# Covering the Pro101–Asp109 helix of an anti-anti-sigma factor: a design review

## The surface and the starting contacts

The binder covers one compact patch of its target: one face of a helix, the loops on either side of it, and the edge of a nearby strand. The target is an anti-anti-sigma factor from a Deltaproteobacteria bacterium, and the binder is a 63-residue minibinder that meets it with two helices.

Target sequence: MKGIAFERGGVMPVETAVYGIEMYHLQGVLVVPIPAGIHDQPAIELQRVILERIKRTGVKGVVIDVAGVSIIESSVARTISRTAKMAALLGARTILTGLRPGVVAALIDRDIDFSGLLTAATLDAGIRDLKSEDGAQSISPENR

Starting binder sequence: PFSPSTRARVRRFRRMARRIKRGGLRGLEAGRPPDEVLEEYMEEARDLAEEAERNPDLRRALR

A model of the two together, with the target as the first chain:
């Protein structure tokens, strides 16, 4: 699928240079599955592609799904955090889904700042939250 | 270069940050849902950061 993005089974995958990750649209939300073992440079490239996709499509919601990730490097976590903040400037809310205990422990231990990022237990819950609760547009300690 | 009162506030801030961090890690060890633990951690960390932002000398000392 080089050079052309097309919809597959009701989704619109786009070619990406990062481990063959296929971002797709589902119910008006951009879904970004993060592969296990993603490193610094692929994460920066993924950020660029996500932001270009938001600008091109005008989506108002992004799900970054880490269900496949058991260990995350600090640099990758910071890149995800920055991506969410930049997406917000473009009018898109970002929600993080599929968090495993080891990932959360690493985020807490390394003082990663995820202010403004939403979370949900599962991909489906994340999509539902992005579609139905405009008032809960950011992760803050006061929003659960 | 920082005053004794600013250094004392830096120590208090770091102590509180460690307490918040330990609370989050203990929640994970207790089997709480990771997304809930992270949300609570971020809320507490944000509250602490906002307190620090109200003090320019503390904000500068923490950079």
């Amino acid at each position: 699928m080089k050079g052309i993005a097309f919809e597959r089974g009701g989704v619109m995958p786009v070619e990406t240079a990062v481990y063959g990750i296929e971002m797709y649209h589902l119910q008006g939300v951009l879904v970004v599955p993060i592969p296990a073992g993603i490193h610094d440079q692929p994460a920066i490239e993924l950020q660029r592609v996500i932001l270009e996709r938001i600008k091109r499509t005008g989506v108002k919601g992004v799900v970054i799904d880490v269900a496949g990730v058991s260990i995350i490097e600090s640099s990758v976590a910071r890149t995800i955090s920055r991506t969410a903040k930049m997406a917000a400037l473009l009018g898109a809310r970002t929600i993080l889904t599929g968090l495993r205990p080891g990932v959360v422990a690493a985020l807490i231990d390394r003082d990663i700042d995820f202010s403004g990022l939403l979370t949900a237990a599962t991909l489906d819950a994340g999509i539902r939250d992005l579609k139905s609760e405009d008032g809960a547009q950011s992760i803050s300690p006061e929003n659960r | 270069p920082f005053s004794p009162s600013t250094r004392a506030r830096v120590r208090r801030f770091r102590r509180m940050a460690r307490r918040i961090k330990r609370g989050g890690l203990r929640g994970l060890e207790a089997g709480r849902p990771p997304d809930e633990v992270l949300e609570e951690y971020m809320e507490e960390a944000r509250d602490l950061a906002e307190e620090a932002e109200r003090n320019p000398d503390l904000r500068r000392a923490l950079r």

The middle of the patch is greasy. Pro101, Val104, Ala105 and Ile108 lie along the target helix, with Leu99 and Phe114 in the flanking loops. At one end sit two acids, Asp109 and Asp111. At another edge the strand offers Thr119 and Ala120, followed by Ala121.

The binder's first helix brings Lys21 to the acids, Leu25 to Ala105 and Ile108, and Leu28 to Pro101, Val104 and Ala105. Its second helix brings Pro34, Asp35, Leu38, Glu39, Tyr41 and Met42 to the rest.

Structures and verdicts alike are computational predictions, judged at the binding interface; nothing here is measured. Each candidate carries two substitutions, so a verdict belongs to the pair. The incumbent is the best design so far, at first the starting design.

## Pro34, Leu28 and the Phe114 contact

Candidate 1 is P34L/E44S. The binder's Pro34 rests against target residues Leu99, Arg100, Pro101 and Val104, while Glu44 has no lasting contact with the target. Scored against the incumbent, the pair is predicted to bind far worse, and the incumbent stays. No trustworthy binding pose emerges, so there are no new contacts to read. Leucine is also hydrophobic, so loss of greasiness is not an obvious cause.

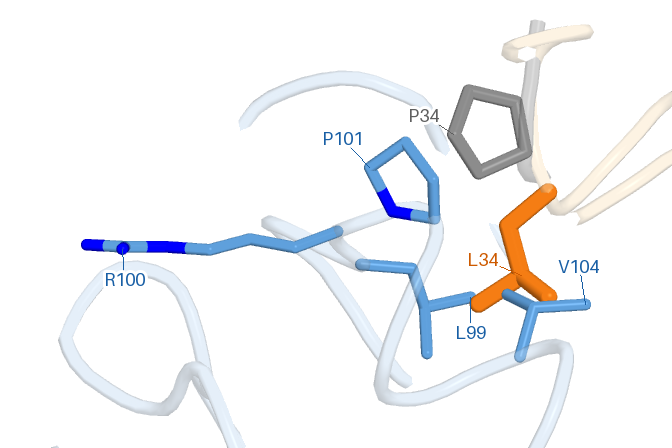
P34L, with the old side chain in gray, the new one in orange and target residues Leu99, Arg100, Pro101 and Val104 in blue; the variant is laid onto the earlier pose. Throughout, dashed lines are the polar contacts of just the one model drawn; the description keeps to bonds found in a majority of the models.

Candidate 2 is G24A/M42I. Gly24 only grazes the target's Ile108, and Met42 lies against Phe114. The comment attached to this pair is that it seems to hurt predicted binding badly; the incumbent stays. The binder shifts on the target: Ala24 now skims Leu90, Ile42 has no lasting contact, and Leu28 loses Pro101. The lost contacts fit the verdict, but they do not show which substitution moves the binder.

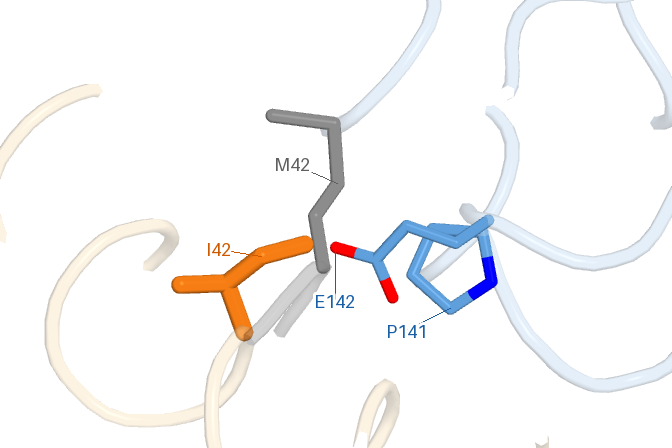
M42I near target residues Pro141 and Glu142, with the old binder laid onto the new pose.

Candidate 3 is L28I/M42L. Leu28 touches Pro101, Val104 and Ala105; Met42 touches Phe114. There is reason to expect predicted binding neither stronger nor weaker, and the incumbent stays. Ile28 keeps Pro101 and Val104 but gives up Ala105, while Leu42 keeps Phe114. The likely reason is that both replacements remain hydrophobic and of similar size.

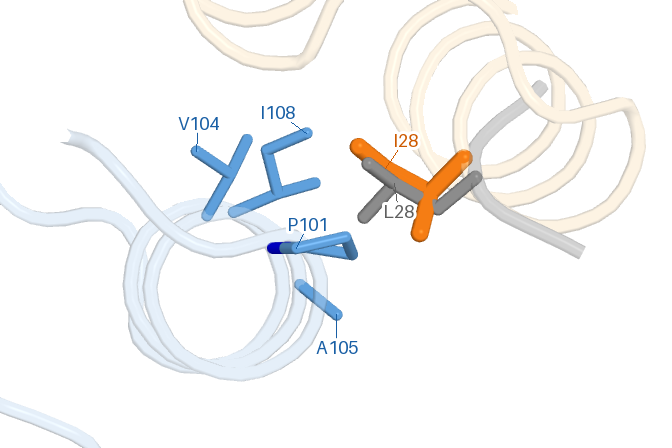
L28I beside target residues Pro101, Val104, Ala105 and Ile108.

## The acidic end and Phe114

Candidate 4 is K21W/L38F. Lys21 lies against Ile108 and Asp109, its side chain hydrogen-bonds to the backbone of Asp109, and it forms a salt bridge with Asp111. Leu38 touches Leu99 and Val104. Predicted engagement of the target wanes sharply, and the incumbent stays. The model settles on no reliable pose. Tryptophan carries no positive charge to answer Asp111, which may contribute, though the bulkier Phe38 could matter too.

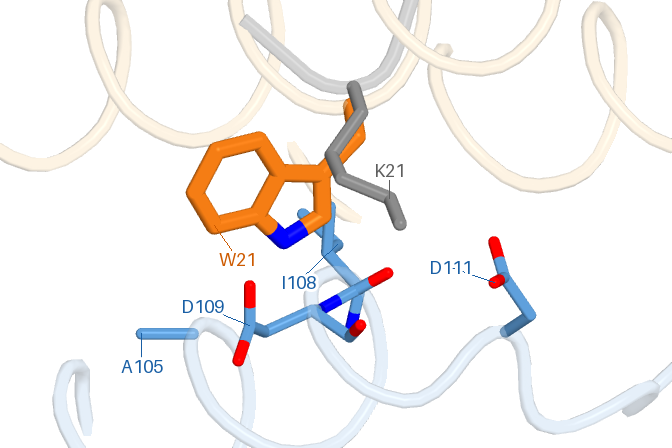
K21W near target residues Ala105, Ile108, Asp109 and Asp111, with the variant laid onto the earlier pose.

Candidate 5 is M42I/R63Q. Met42 touches Phe114, and Arg63, in a loop, has no lasting target contact. Swapped into the incumbent, the pair boosts predicted binding, so Ile42 and Gln63 are carried forward in a new incumbent. Ile42 keeps Phe114, Gln63 still touches nothing lasting, and Leu38 adds a contact with Thr119. That added contact may help. M42I also appears in candidate 2, so isoleucine is evidently tolerated here in some company, and suspicion there leans towards G24A without settling on it.

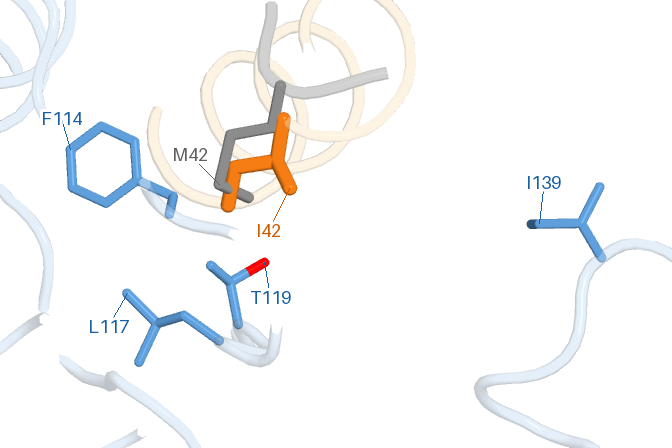
M42I beside target residues Phe114, Leu117, Thr119 and Ile139.

Candidate 6 is L28N/I42V. Leu28 touches Pro101, Val104 and Ala105, and Ile42 touches Phe114. Scored against the incumbent, the pair is predicted to bind far worse; the incumbent stays. The modelled complex has no dependable pose. The likelier burden is asparagine, whose polar side chain suits this greasy helix face poorly, but the smaller Val42 is not cleared.

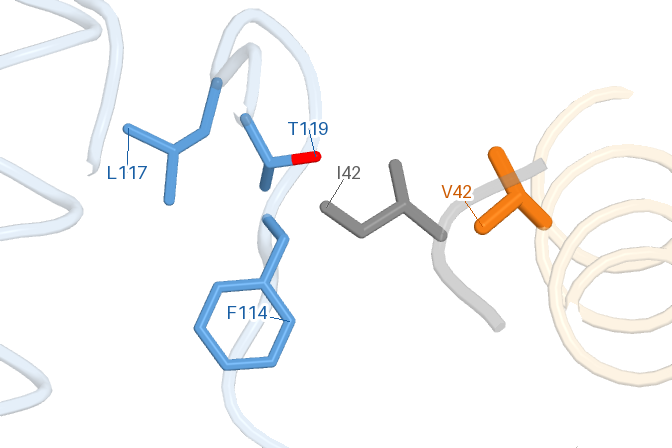
I42V near target residues Phe114, Leu117 and Thr119, with the variant laid onto the earlier pose.

## The strand edge at Thr119 to Ala121

Candidate 7 is P34K/E39M. Pro34 touches Leu99, Arg100, Pro101 and Val104; Glu39 only brushes Thr119 in the incumbent. The comment here is that the pair seems to hurt predicted binding severely, and the incumbent stays. No pose can be relied on. One plausible reason is that Lys34 puts a positive charge near the target's Arg100.

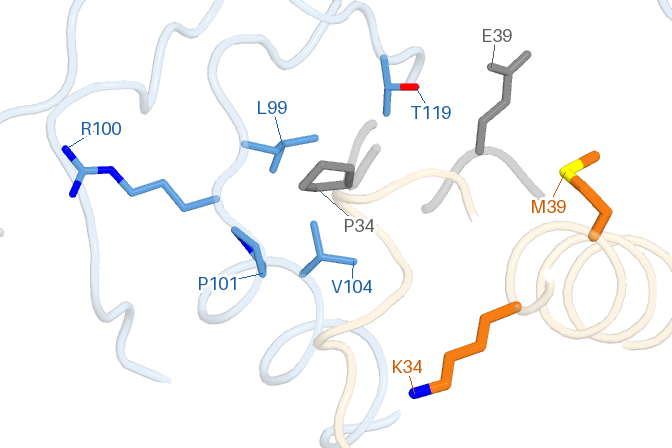
P34K and E39M near target residues Leu99, Arg100, Pro101, Val104 and Thr119, with the variant laid onto the earlier pose.

Candidate 8 is K21H/D35M. Lys21 serves Ile108, Asp109 and Asp111 as before. In the incumbent, Asp35 touches Ala120 and Ala121, hydrogen-bonds to Thr119 through its own backbone, and uses its side chain to hydrogen-bond to the backbone of Ala121. There is reason to expect much weaker predicted binding, and the incumbent stays. The pose is again unreliable. Methionine cannot replace the carboxylate's hydrogen bond, and histidine is a weaker positive charge than lysine; either loss may contribute.

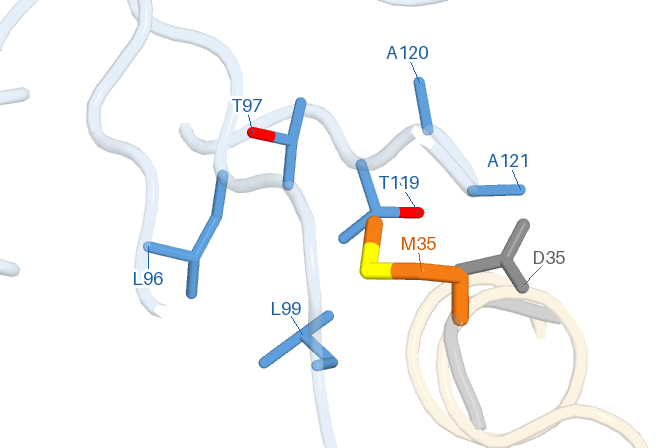
D35M near target residues Leu96, Thr97, Leu99, Thr119, Ala120 and Ala121, with the variant laid onto the earlier pose.

Candidate 9 is D35W/Y41V. Asp35 makes the strand-edge contacts just described, and Tyr41 lies against Ile108. Predicted engagement of the target falls away steeply; the incumbent stays. No firm pose results. Tryptophan is far larger than aspartate and lacks its charge, a probable handicap beside two small alanines, while Val41 offers less surface to Ile108.

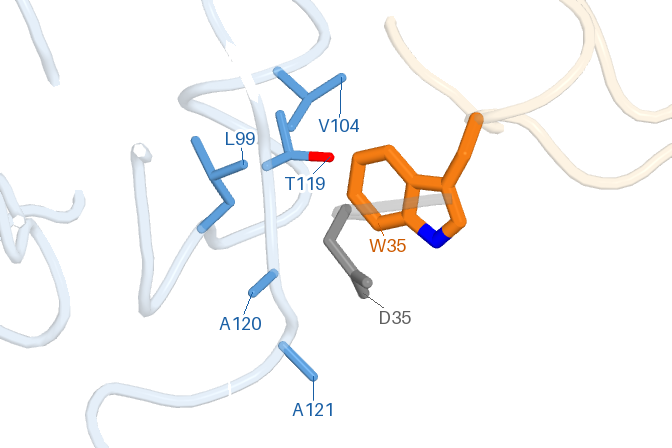
D35W near target residues Leu99, Val104, Thr119, Ala120 and Ala121, with the variant laid onto the earlier pose.

Candidate 10 is L28K/P34D. Leu28 covers Pro101, Val104 and Ala105; Pro34 covers Leu99, Arg100, Pro101 and Val104. Swapped into the incumbent, the pair greatly impairs predicted binding, and the incumbent stays. The complex cannot be placed with confidence. The pair puts two charges where two hydrophobic side chains were, a likely cost against a mostly greasy surface.

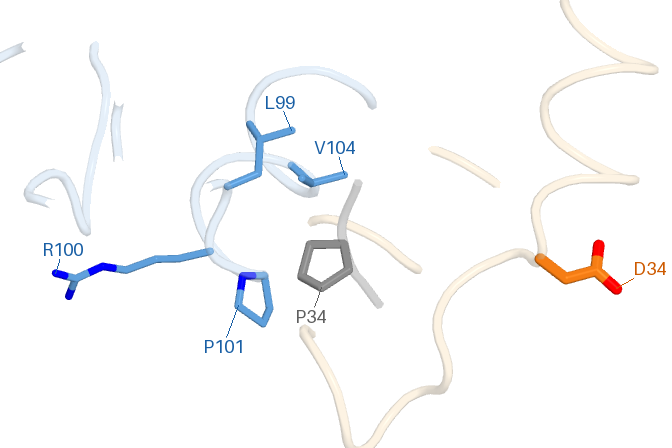
P34D near target residues Leu99, Arg100, Pro101 and Val104, with the variant laid onto the earlier pose.

## Ile108 and the less engaged helix faces

Candidate 11 is G24Y/Y41L. Gly24 grazes Ile108, and Tyr41 lies against the same residue. Scored against the incumbent, the pair is predicted to bind far worse; the incumbent stays. There is no pose to trust. A large tyrosine in place of glycine may crowd the close approach at Ile108, though the loss of the aromatic ring at position 41 could also count.

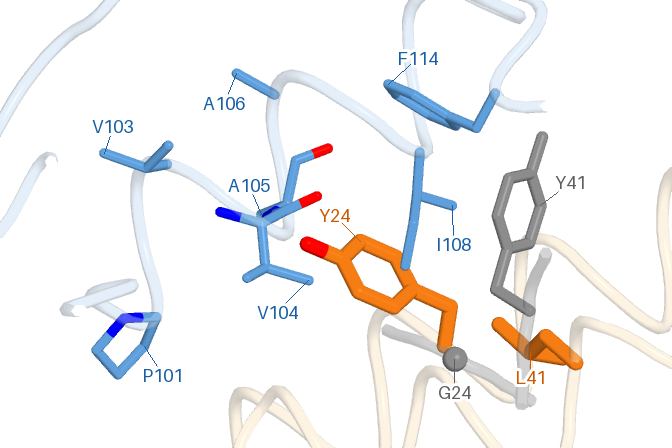
Y41L and G24Y near target residues Pro101, Val103, Val104, Ala105, Ala106, Ile108 and Phe114, with the variant laid onto the earlier pose.

Candidate 12 is E39G/A45M. Glu39 only brushes Thr119, and Ala45 has no lasting target contact. The comment attached to this pair is that it seems to help predicted binding, so Gly39 and Met45 join Ile42 and Gln63 in a new incumbent. Gly39 still just brushes Thr119, and Met45 still touches nothing lasting. The contacts do not explain the gain.

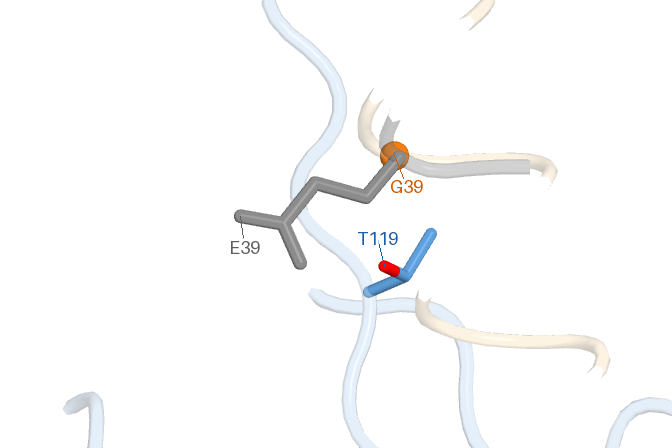
E39G beside target residue Thr119.

Candidate 13 is P34L/Y41F. Pro34 touches Leu99, Arg100, Pro101 and Val104; Tyr41 touches Ile108. There is reason to expect weaker predicted binding, and the incumbent stays. Yet Leu34 and Phe41 keep all those contacts. Elsewhere Asp35 adds a contact with Thr119, and Leu38 trades Val104 for Leu107. These small changes do not clearly account for the loss.

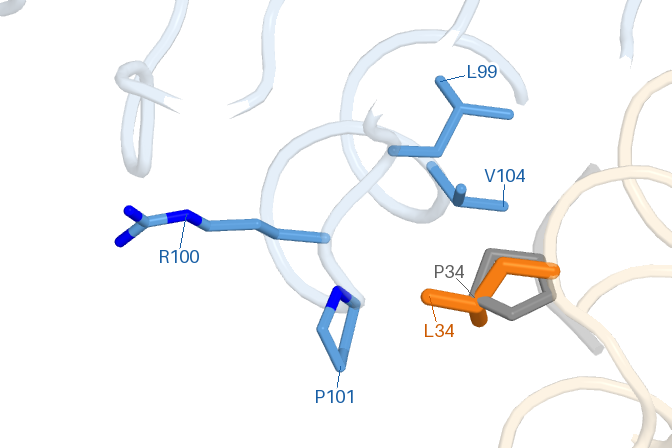
P34L beside target residues Leu99, Arg100, Pro101 and Val104.

Candidate 14 is G27T/R46A. Neither Gly27 nor Arg46 has a lasting contact with the target. Predicted engagement drops heavily, and the incumbent stays. No reliable pose forms. Interface contacts cannot explain this; an effect on the binder's own shape is possible but not shown.

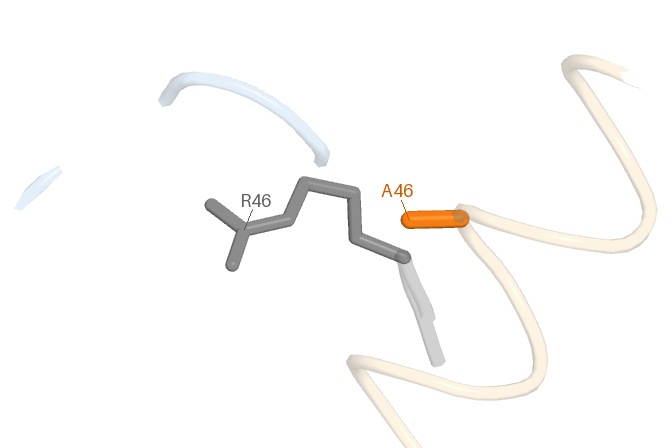
R46A, with no target residue close enough to be drawn and the variant laid onto the earlier pose.

## The centre, from Leu99 to Thr119

Candidate 15 is L25M/L38E. Leu25 touches Ala105 and Ile108; Leu38 touches Leu99, Val104 and Thr119. Swapped into the incumbent, the pair strongly impairs predicted binding, and the incumbent stays. The prediction offers no secure pose. The negative charge of Glu38 is a poor match for Leu99 and Val104 and is the likelier cause, since Met25 stays hydrophobic.

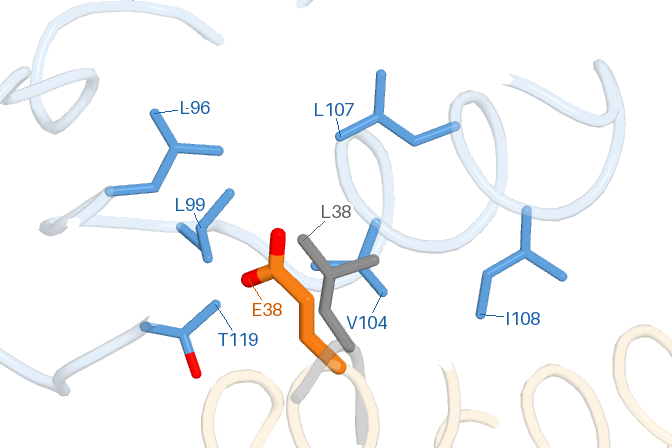
L38E near target residues Leu96, Leu99, Val104, Leu107, Ile108 and Thr119, with the variant laid onto the earlier pose.

Candidate 16 is P34A/I42N. Pro34 has its usual four neighbours, and Ile42 lies against Phe114. Scored against the incumbent, the pair is predicted to bind worse; the incumbent stays. Ala34 and Asn42 keep the same partners, and Arg46 gains Ser115. The quality of contact may suffer more than the number: alanine is smaller than proline, and asparagine is polar against an aromatic ring.

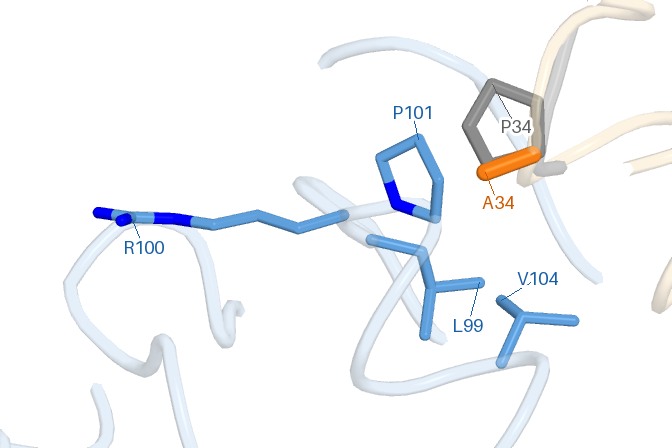
P34A beside target residues Leu99, Arg100, Pro101 and Val104.

Candidate 17 is L25I/L38K. Leu25 touches Ala105 and Ile108; Leu38 touches Leu99, Val104 and Thr119. The pair seems to hurt predicted binding badly, and the incumbent stays. Ile25 loses Ile108. Lys38 loses Leu99 and Val104, keeps Thr119, and gains Phe114 and a side-chain hydrogen bond to the backbone of Leu117. Ile42 also gains Ser115, but Asp35 loses its backbone hydrogen bond to Thr119. The new polar contact apparently does not repay the lost hydrophobic ones.

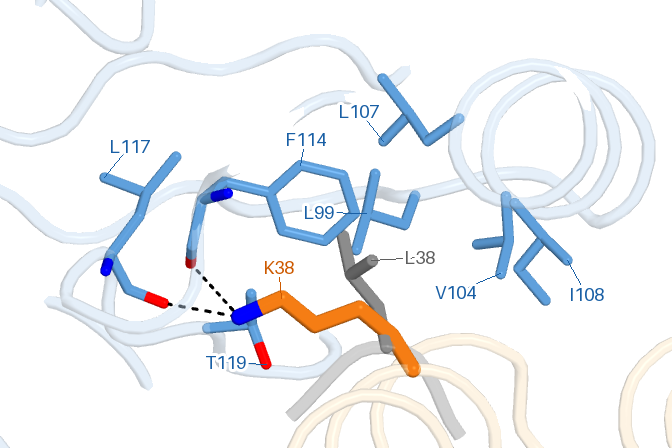
L38K beside target residues Leu99, Val104, Leu107, Ile108, Phe114, Leu117 and Thr119.

Candidate 18 is P34D/D35E. Pro34 sits among Leu99, Arg100, Pro101 and Val104, and Asp35 holds the strand edge at Thr119, Ala120 and Ala121. There is reason to expect far weaker predicted binding, and the incumbent stays. The binder adopts a different pose. Asp34 merely skims Leu26 and Gln27, while Glu35 reaches Asp124, Ile127 and Arg128, with salt bridges to Arg128 and Lys131. Acids can evidently find basic partners elsewhere, which may favour the move away from the original patch.

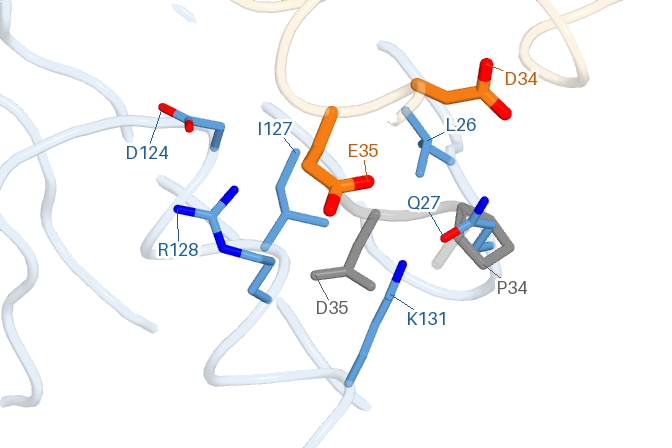
D35E and P34D near target residues Leu26, Gln27, Asp124, Ile127, Arg128 and Lys131, with the old binder laid onto the new pose.

Candidate 19 is P34F/L38T. Pro34 again covers Leu99, Arg100, Pro101 and Val104, and Leu38 covers Leu99, Val104 and Thr119. Predicted engagement of the target collapses, and the incumbent stays. No believable pose is found. Phenylalanine is much bulkier than proline, and threonine is smaller and more polar than leucine; either may be at fault.

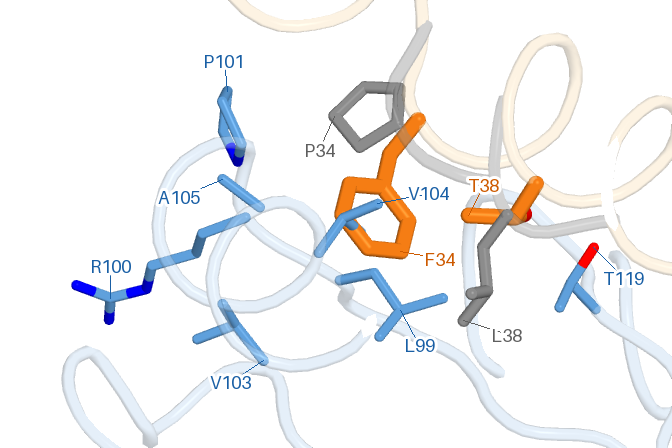
P34F and L38T near target residues Leu99, Arg100, Pro101, Val103, Val104, Ala105 and Thr119, with the variant laid onto the earlier pose.

## What this target wants from a binder

The best design overall is the incumbent from candidate 12, which differs from the start by E39G, M42I, A45M and R63Q. It is predicted to bind better than the starting design, in a confidently modelled pose.

Best binder sequence: PFSPSTRARVRRFRRMARRIKRGGLRGLEAGRPPDEVLGEYIEEMRDLAEEAERNPDLRRALQ

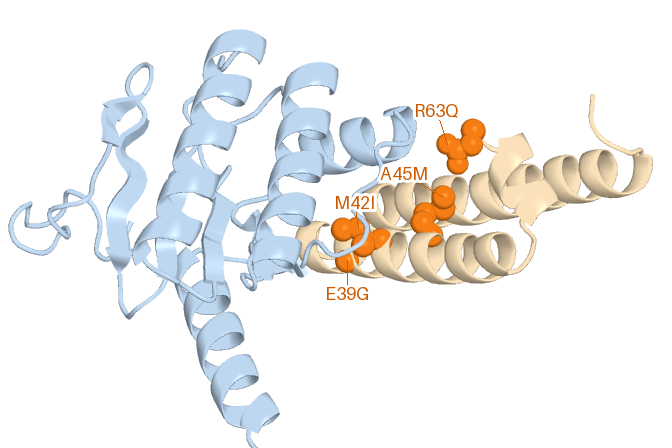
The whole complex, with the target in pale blue, the binder in pale orange and the side chains that differ from the start as orange spheres.

The predictions favor a hydrophobic centre. Position 28 wants a greasy side chain against Pro101, Val104 and Ala105: isoleucine appears in a pair that holds level, whereas asparagine and lysine appear in pairs that fail. Leucine at 38 is also favored, since phenylalanine, threonine, glutamate and lysine all sit in far weaker pairs. Leu25 belongs to the same surface, but its replacements arrive only alongside a charged residue at 38, so its own tolerance is unknown.

Proline at 34 is the most consistent preference. Leucine, alanine, phenylalanine, lysine and aspartate all come with losses, even where the contacts survive. Each has a partner substitution, so the case rests on repetition rather than isolation.

At the edges, the predictions favor keeping a lysine at 21 for Asp109 and Asp111, and an aspartate at 35 for the strand edge. Even glutamate at 35 accompanies a change of pose, though P34D is present too. Tyrosine at 41 is the safer choice against Ile108; phenylalanine, leucine and valine all appear in losing pairs.

Position 42 suits a medium-sized hydrophobic side chain against Phe114, with isoleucine in the best design and leucine in a pair that holds level. Position 39 seems not to need its glutamate. Glycines 24 and 27 are best left alone until tested singly. What to avoid, on this evidence, is charge or polarity in the greasy centre, bulk beside Ala120 and Ala121, and the loss of Lys21's positive charge. The most useful next step is to separate the pairs, starting with E39G and A45M.